A methionine on the face of a helix was the landmark of this site on very short patch repair endonuclease, a DNA repair enzyme, here from the Terrabacteria group. The binder was a nanobody, numbered sequentially along its chain. Every structure and binding effect described here was inferred by computation, and none was observed experimentally.

Target sequence: MQAVKSRDTAPEKAIRSLLFKKGFRYRIDCRPIEELNRRADILFKSAKIAIFIDGCFWHGCPIHGSQAKSNAAFWMEKIKHNQERDLDTNMKLAQAGWTVIRIWEHEEPEKAVERIIEIFERRKPNP

Starting nanobody: QVQLQESGGGLVQAGGSLRLSCAASGNISSIYIAGWYRQAPGKERELVASIFSNGRTNYADSVKGRFTISRDNAKNTVYLQMNSLKPEDTAVYYCAAGLELRSGGITIFPGAFRYWGQGTQVTVSS

Backbone model:
Amino acid sequence: MQAVKSRDTAPEKAIRSLLFKKGFRYRIDCRPIEELNRRADILFKSAKIAIFIDGCFWHGCPIHGSQAKSNAAFWMEKIKHNQERDLDTNMKLAQAGWTVIRIWEHEEPEKAVERIIEIFERRKPNP
Amino acid sequence: QVQLQESGGGLVQAGGSLRLSCAASGNISSIYIAGWYRQAPGKERELVASIFSNGRTNYADSVKGRFTISRDNAKNTVYLQMNSLKPEDTAVYYCAAGLELRSGGITIFPGAFRYWGQGTQVTVSS
């Protein structure tokens, strides 16, 4: 089986479709800020909202959960590295005035979209 | 919604100390980033200190070694310990925060300093 892609997954497509249907327009797979080599799955540039849809990584029960424990150390190190990178991304974007929304891949797309819209509508200029 | 309440300001002699507190209330999960800003009359608001949920801190050069920012996650409260105060530290001090908000499998990290308190006056007399 091919490695799980970090973007354009079925849950990601569902969220994008619902947003589009509700009249929202966005960019995909774009850097929120040039100096950070990180790409958001969905980006509202003028609103400064960056959305990341996180795969099974965050729950630790991926398809690989049925594998023998022989890969446990390798897998845990990869997860830890990704968690540290995600935290660093969240912090750097927040410092640059961006709102970051992280959504587990297993989250219901309609609930995710409802929350995204709520955040979008509550946005206001910084003091 | 989220509200920030500062306390601990007042009048103090040069060389003295004050401790500012900022309590967050409302429907929140935790403080993701917090900071203290200050604004003296006729000047722009400036960042004094900030702290992230992982304990990482930053300070303005003018306060390094004199001020310490800290947090109590259980109380959703951020503190600024101000020692060796100078007349130049006279300003209105504002608490600002970005609050991590969780709802099921969705986590929101608001842009830094989207929430602001009303400010507390600190006056340092010579």
């Amino acid at each position: 089986m091919q490695a799980v892609k970090s973007r354009d997954t079925a849950p990601e497509k569902a969220i994008r479709s619902l947003l589009f249907k509700k009249g929202f327009r966005y960019r995909i797979d774009c850097r929120p800020i040039e100096e950070l080599n990180r790409r958001a799955d969905i980006l509202f540039k003028s609103a400064k909202i960056a959305i990341f849809i996180d795969g099974c990584f965050w729950h630790g029960c991926p398809i690989h959960g049925s594998q023998a424990k022989s890969n446990a150390a390798f897998w845990m190190e990869k997860i830890k590295h990704n968690q540290e990178r995600d935290l660093d991304t969240n912090m750097k974007l927040a410092q640059a005035g961006w709102t970051v929304i992280r959504i587990w891949e297993h989250e219901e797309p309609e609930k995710a979209v409802e929350r995204i819209i709520e955040i979008f509508e509550r946005r206001k200029p910084n003091p | 919604q989220v509200q920030l309440q500062e306390s601990g300001g007042g009048l103090v002699q040069a060389g003295g100390s004050l401790r500012l507190s900022c309590a967050a209330s409302g429907n929140i999960s935790s403080i993701y980033i917090a900071g203290w800003y200050r604004q003296a009359p006729g000047k722009e608001r400036e960042l004094v200190a900030s702290i992230f949920s992982n304990g990482r801190t930053n300070y303005a050069d003018s306060v390094k070694g004199r001020f310490t920012i800290s947090r109590d996650n259980a109380k959703n409260t951020v503190y600024l310990q101000m020692n060796s105060l100078k007349p130049e530290d006279t300003a209105v001090y504002y608490c600002a925060a970005g609050l991590e908000l969780r709802s099921g499998g969705i986590t929101i990290f608001p842009g830094a300093f989207r929430y602001w308190g009303q400010g507390t006056q600190v006056t340092v007399s010579s």

That methionine, the target's M91, lay against the nanobody's F52, N54 and R56 in CDR2, while Y32 in CDR1 rested on A94 of the same helix. CDR3 ran along the target strand from T99 to W104, pairing backbone to backbone, and its I106 and I108 reached a second target helix around R115. Each round made replacements in the nanobody and was compared with the baseline, the best design up to then.

Round 1 combined S to E at position 103, G to I at position 105 and F to W at position 113, and was predicted to be very harmful. G105 had hydrogen-bonded through its backbone to the target's W104 and E107, while the other two residues had contributed little contact. The variant could not be placed reliably, and no single replacement could be blamed.

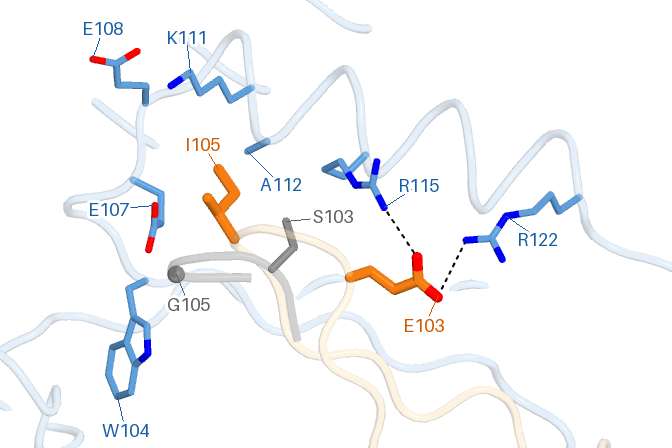
G to I at 105 and S to E at 103 near the target's W104, E107 and R115, with old side chains gray, new ones orange and target residues blue. These views use one predicted model apiece and draw its polar contacts as dashes; the description keeps to bonds found in a majority of the models.

In round 2, F to I at position 109 was predicted to be harmless, with no real gain. The ring had lain against the target's N90, V100 and R102. Isoleucine kept only the N90 packing and the backbone hydrogen bond to V100, which suggested that the full ring was dispensable. F109 stayed.

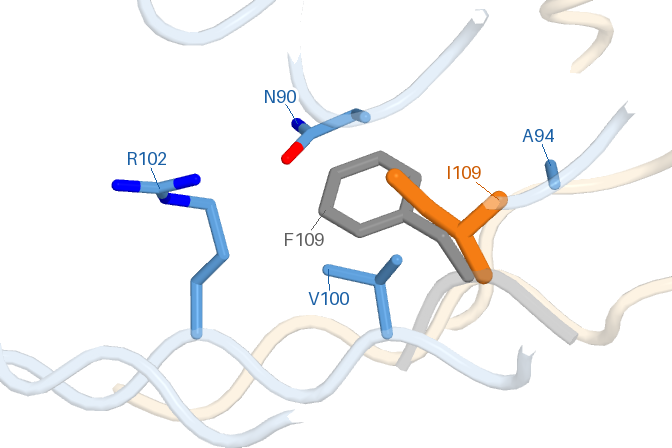
F to I at 109, with the target's N90, V100 and R102.

Round 3 tried F to G at position 109, which was expected to hurt. Glycine merely grazed the target's W98 and T99, the binder shifted, and G105 lost its backbone bond to W104. A hydrophobic side chain here probably helped hold CDR3 in register along the strand.

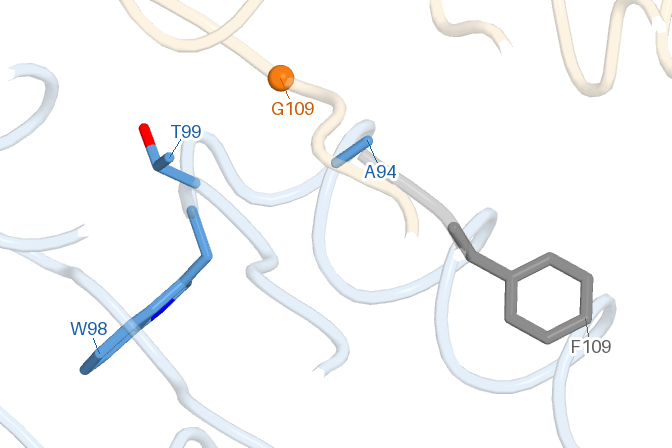
F to G at 109 near the target's W98 and T99, with the old binder laid onto the new pose.

G to I at position 105, alone in round 4, was expected to hurt badly. No dependable pose remained, so this replacement was enough to account for round 1. Isoleucine branches right beside the backbone, and may have resisted the conformation needed to bond with the target's W104 and E107.

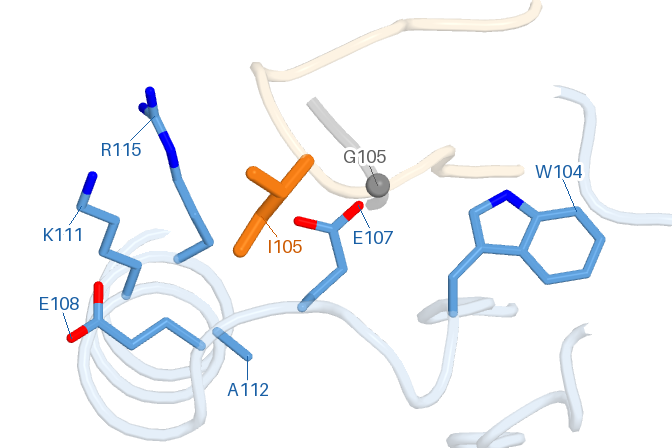
G to I at 105, beside the target's W104 and E107.

Round 5 made Y to F at position 32, and this was predicted to be helpful. Tyrosine had packed only against the target's A94, whereas phenylalanine also reached N90 and M91. Without a hydroxyl to solvate, the ring could presumably settle more closely on this largely nonpolar patch. The variant became the baseline.

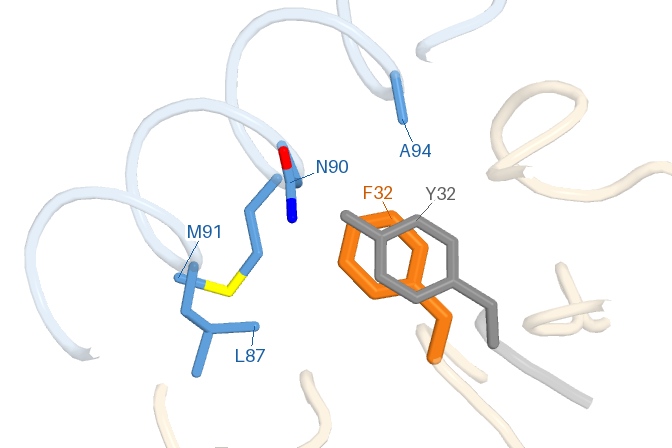
Y to F at 32, with the target's N90, M91 and A94.

Round 6 brought F to Y at position 32, I to V at position 106 and P to G at position 110, a set expected to hurt severely. No credible pose was found. It reversed the previous gain, shortened a residue nestled among the target's I103, E107, A112 and R115, and loosened the loop, but these effects could not be separated.

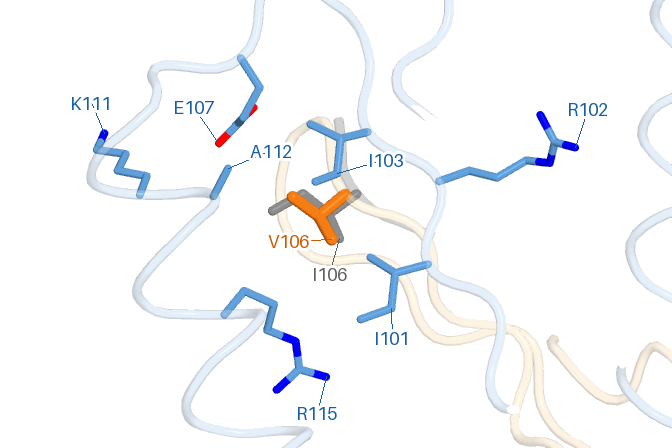
I to V at 106, among the target's I103, E107, A112 and R115.

In round 7, F to L at position 52, I to Y at position 106 and I to F at position 108 were predicted to be very harmful together. F52 had covered the target's M91, and the isoleucines had reached its second helix, I108 touching I119. Aromatic rings may have crowded that space, though without a reliable pose the cause stayed open.

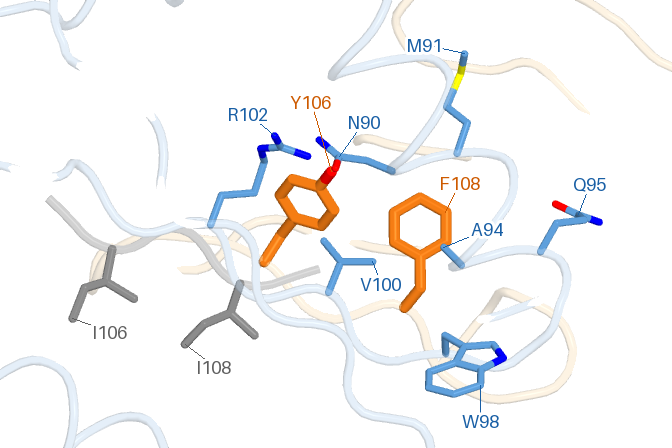
I to Y at 106 and I to F at 108, laid onto the earlier pose, with the target's N90, V100 and R102.

P to H at position 110, in round 8, was expected to hurt. Both residues only brushed the target's W98 and T99, so the contacts did not explain the loss.

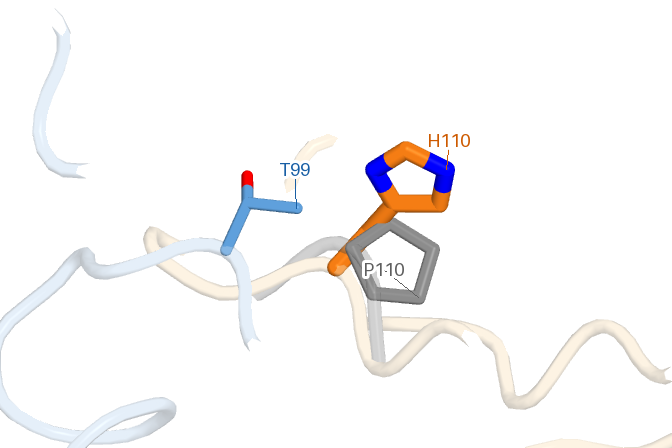
P to H at 110, next to the target's T99.

Round 9 joined P to L at position 110, G to P at position 111 and A to I at position 112, and was expected to help. In the baseline this stretch had sat loosely, without the backbone bonds seen at the start. Now P111 packed against the target's A94, G97, W98 and T99, and I112 made a backbone hydrogen bond to A94, while L110 stayed marginal. The nanobody's I33 gained contact with M91, although other contacts went, including a salt bridge from its R56 to the target's D88. Proline may have both stiffened the loop and filled the corner where the target helix ended, but the credit belonged to the set, which was carried forward whole.

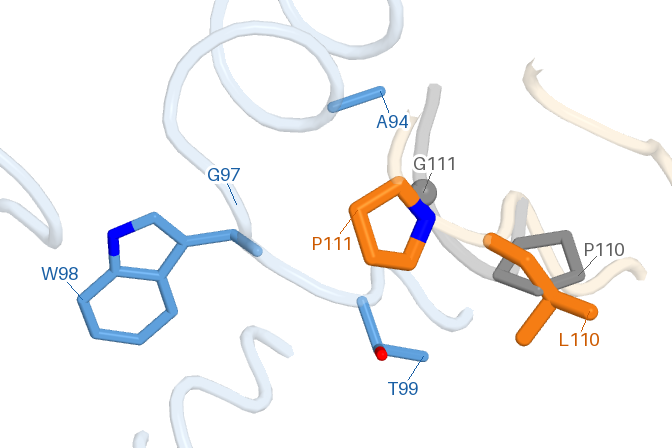
G to P at 111 and P to L at 110, with the target's A94, G97, W98 and T99.

For round 10, F to A at position 32 was predicted to be harmful. Alanine still touched the target's M91 but no longer A94, which also lost contact with the nanobody's P111. The ring seemed to supply bulk that a methyl group could not.

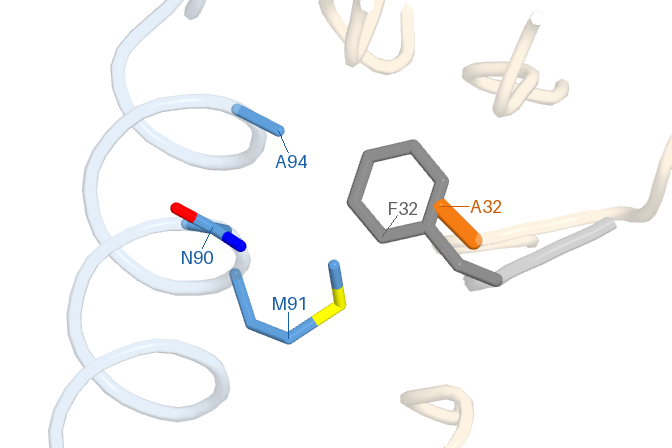
F to A at 32, facing the target's N90, M91 and A94.

Round 11 introduced F to D at position 113, which was predicted to be helpful. Phenylalanine had made no lasting contact, and aspartate only skimmed the target's G97. Elsewhere, the nanobody's F32 regained N90, its I33 moved from M91 to A94, and its S50 hydrogen-bonded to Q95 as F52 left that residue. The benefit was probably indirect, perhaps from letting the loops settle differently. This became the baseline.

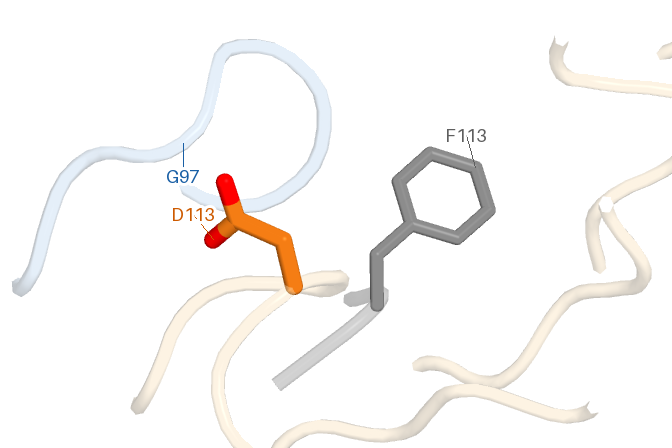
F to D at 113, near the target's G97.

G to F at position 105, in round 12, was predicted to be harmless but no improvement. Phenylalanine kept the backbone bond to the target's W104 and packed against I63, W104, H106 and E107, while the backbone bond to E107 disappeared. There was evidently room for bulk, so isoleucine's trouble more likely lay in its branching. Glycine was retained.

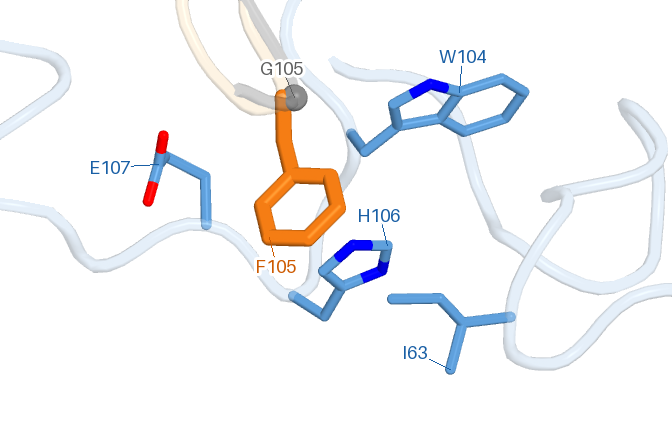
G to F at 105, with the target's I63, W104, H106 and E107.

Round 13 made N to P at position 58, F to W at position 109 and P to I at position 111, and was expected to hurt greatly. The binder took a different pose. W109 bonded to the target's D54 and paired with R102 instead of V100, I111 moved over to R115 and I119, and position 58 lost its faint touch on Q95. The new contacts apparently could not compensate for losing the original register.

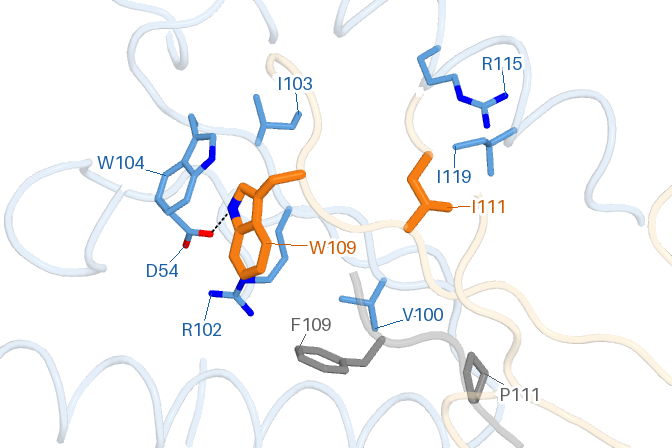
F to W at 109 and P to I at 111, with the target's D54, R102, R115 and I119 and the old binder laid onto the new pose.

In round 14, F to Y at position 52, G to S at position 104 and Y to K at position 115 were predicted to be harmful. Y52 still lay on the target's M91, S104 gained a hydrogen bond to E107, and position 115 remained out of contact. The nanobody's I33 lost A94, but the contacts singled out no culprit.

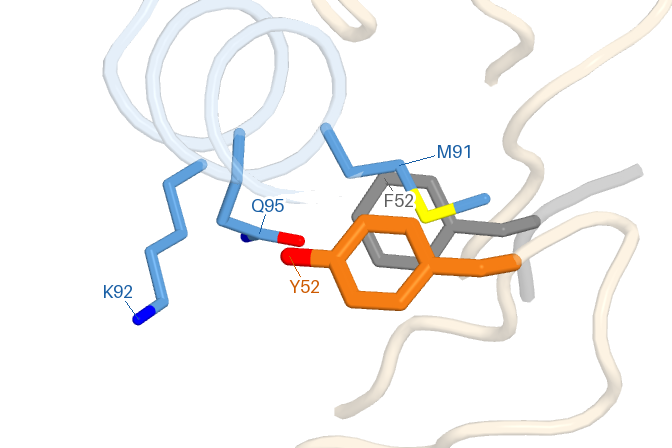
F to Y at 52, with the target's M91, K92 and Q95.

Round 15 combined G to M at position 104, P to V at position 111 and R to Y at position 114, and was expected to hurt badly. The model gave no trustworthy pose. G104 and R114 had only grazed the target's E107 and R122, making the well-packed proline a natural suspect, though an unproven one.

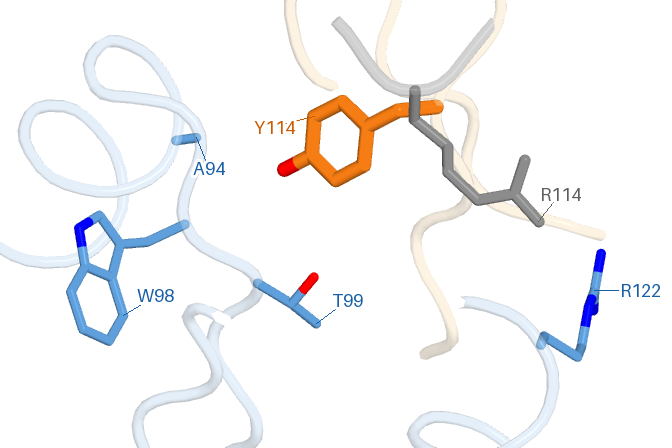
R to Y at 114, laid onto the earlier pose, with the target's W98, T99 and R122.

I to V at position 33, in round 16, was expected to make little difference. The shorter side chain drew back from the target's A94 and Q95, suggesting that this packing was secondary. I33 stayed.

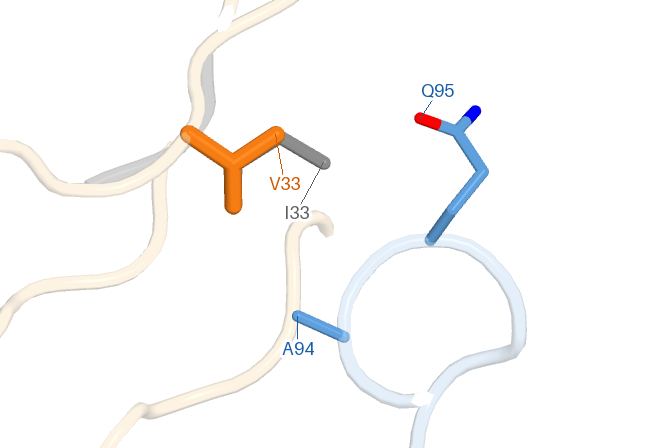
I to V at 33, beside the target's A94 and Q95.

Round 17 tried F to L at position 109, predicted to be harmless without being better. Leucine gave up the target's R102 but kept N90, V100 and the backbone bond. As with isoleucine, a sizeable aliphatic group seemed sufficient, and the baseline stood.

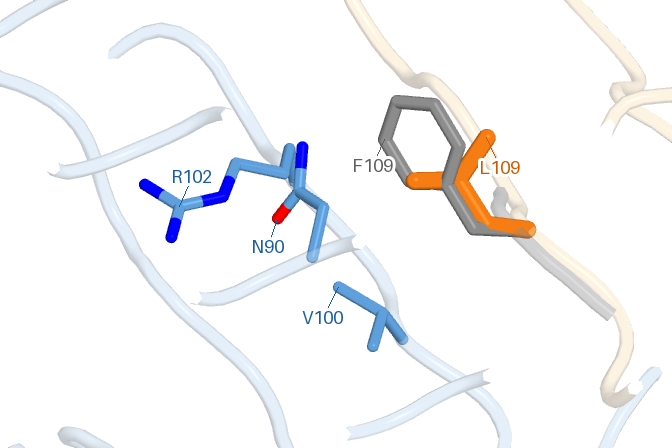
F to L at 109, with the target's N90, V100 and R102.

In round 18, F to P at position 32 was predicted to be very harmful. Proline lost the target's N90 and A94 and scarcely reached M91, which the nanobody's R56 also left. Since it fared worse than alanine had, it may have distorted CDR1 besides removing the ring.

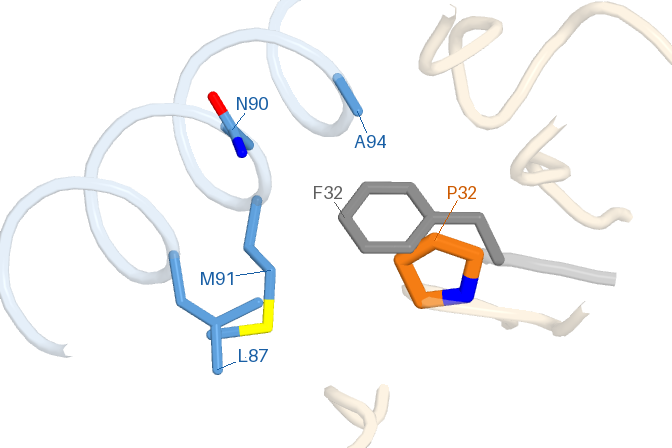
F to P at 32, facing the target's N90, M91 and A94.

The best design overall came from round 11 and carried F32, L110, P111, I112 and D113. It was predicted to bind far better than the starting nanobody, with a confidently modelled interface.

Final nanobody: QVQLQESGGGLVQAGGSLRLSCAASGNISSIFIAGWYRQAPGKERELVASIFSNGRTNYADSVKGRFTISRDNAKNTVYLQMNSLKPEDTAVYYCAAGLELRSGGITIFLPIDRYWGQGTQVTVSS

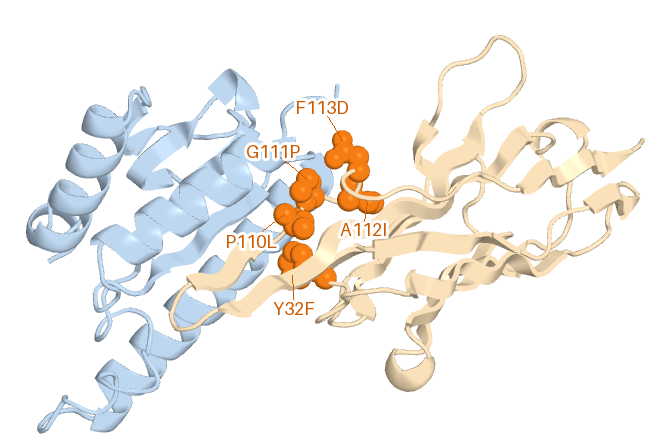
The final complex, with the target pale blue, the binder pale orange and side chains differing from the start as orange spheres.

For this target, the predictions favored a binder that covered the M91 helix and paired with the neighboring strand. On the helix, position 32 did best as phenylalanine against the target's N90, M91 and A94, while the nanobody's F52, N54 and R56 surrounded M91. Along the strand, binder positions 105, 107 and 109 made backbone bonds to the target's W104, R102 and V100. Position 109 wanted a substantial hydrophobic side chain, with F, I and L about equal, and position 105 accepted G or F. I106 and I108 held the second helix and were best left alone, although neither was varied by itself. At the far end of CDR3, the models favored L110, P111 and I112 as a group, followed by aspartate in place of an idle phenylalanine. They argued against A, P or Y at 32, I at 105, G at 109 and H at 110, and against trading the strand register for new side-chain contacts.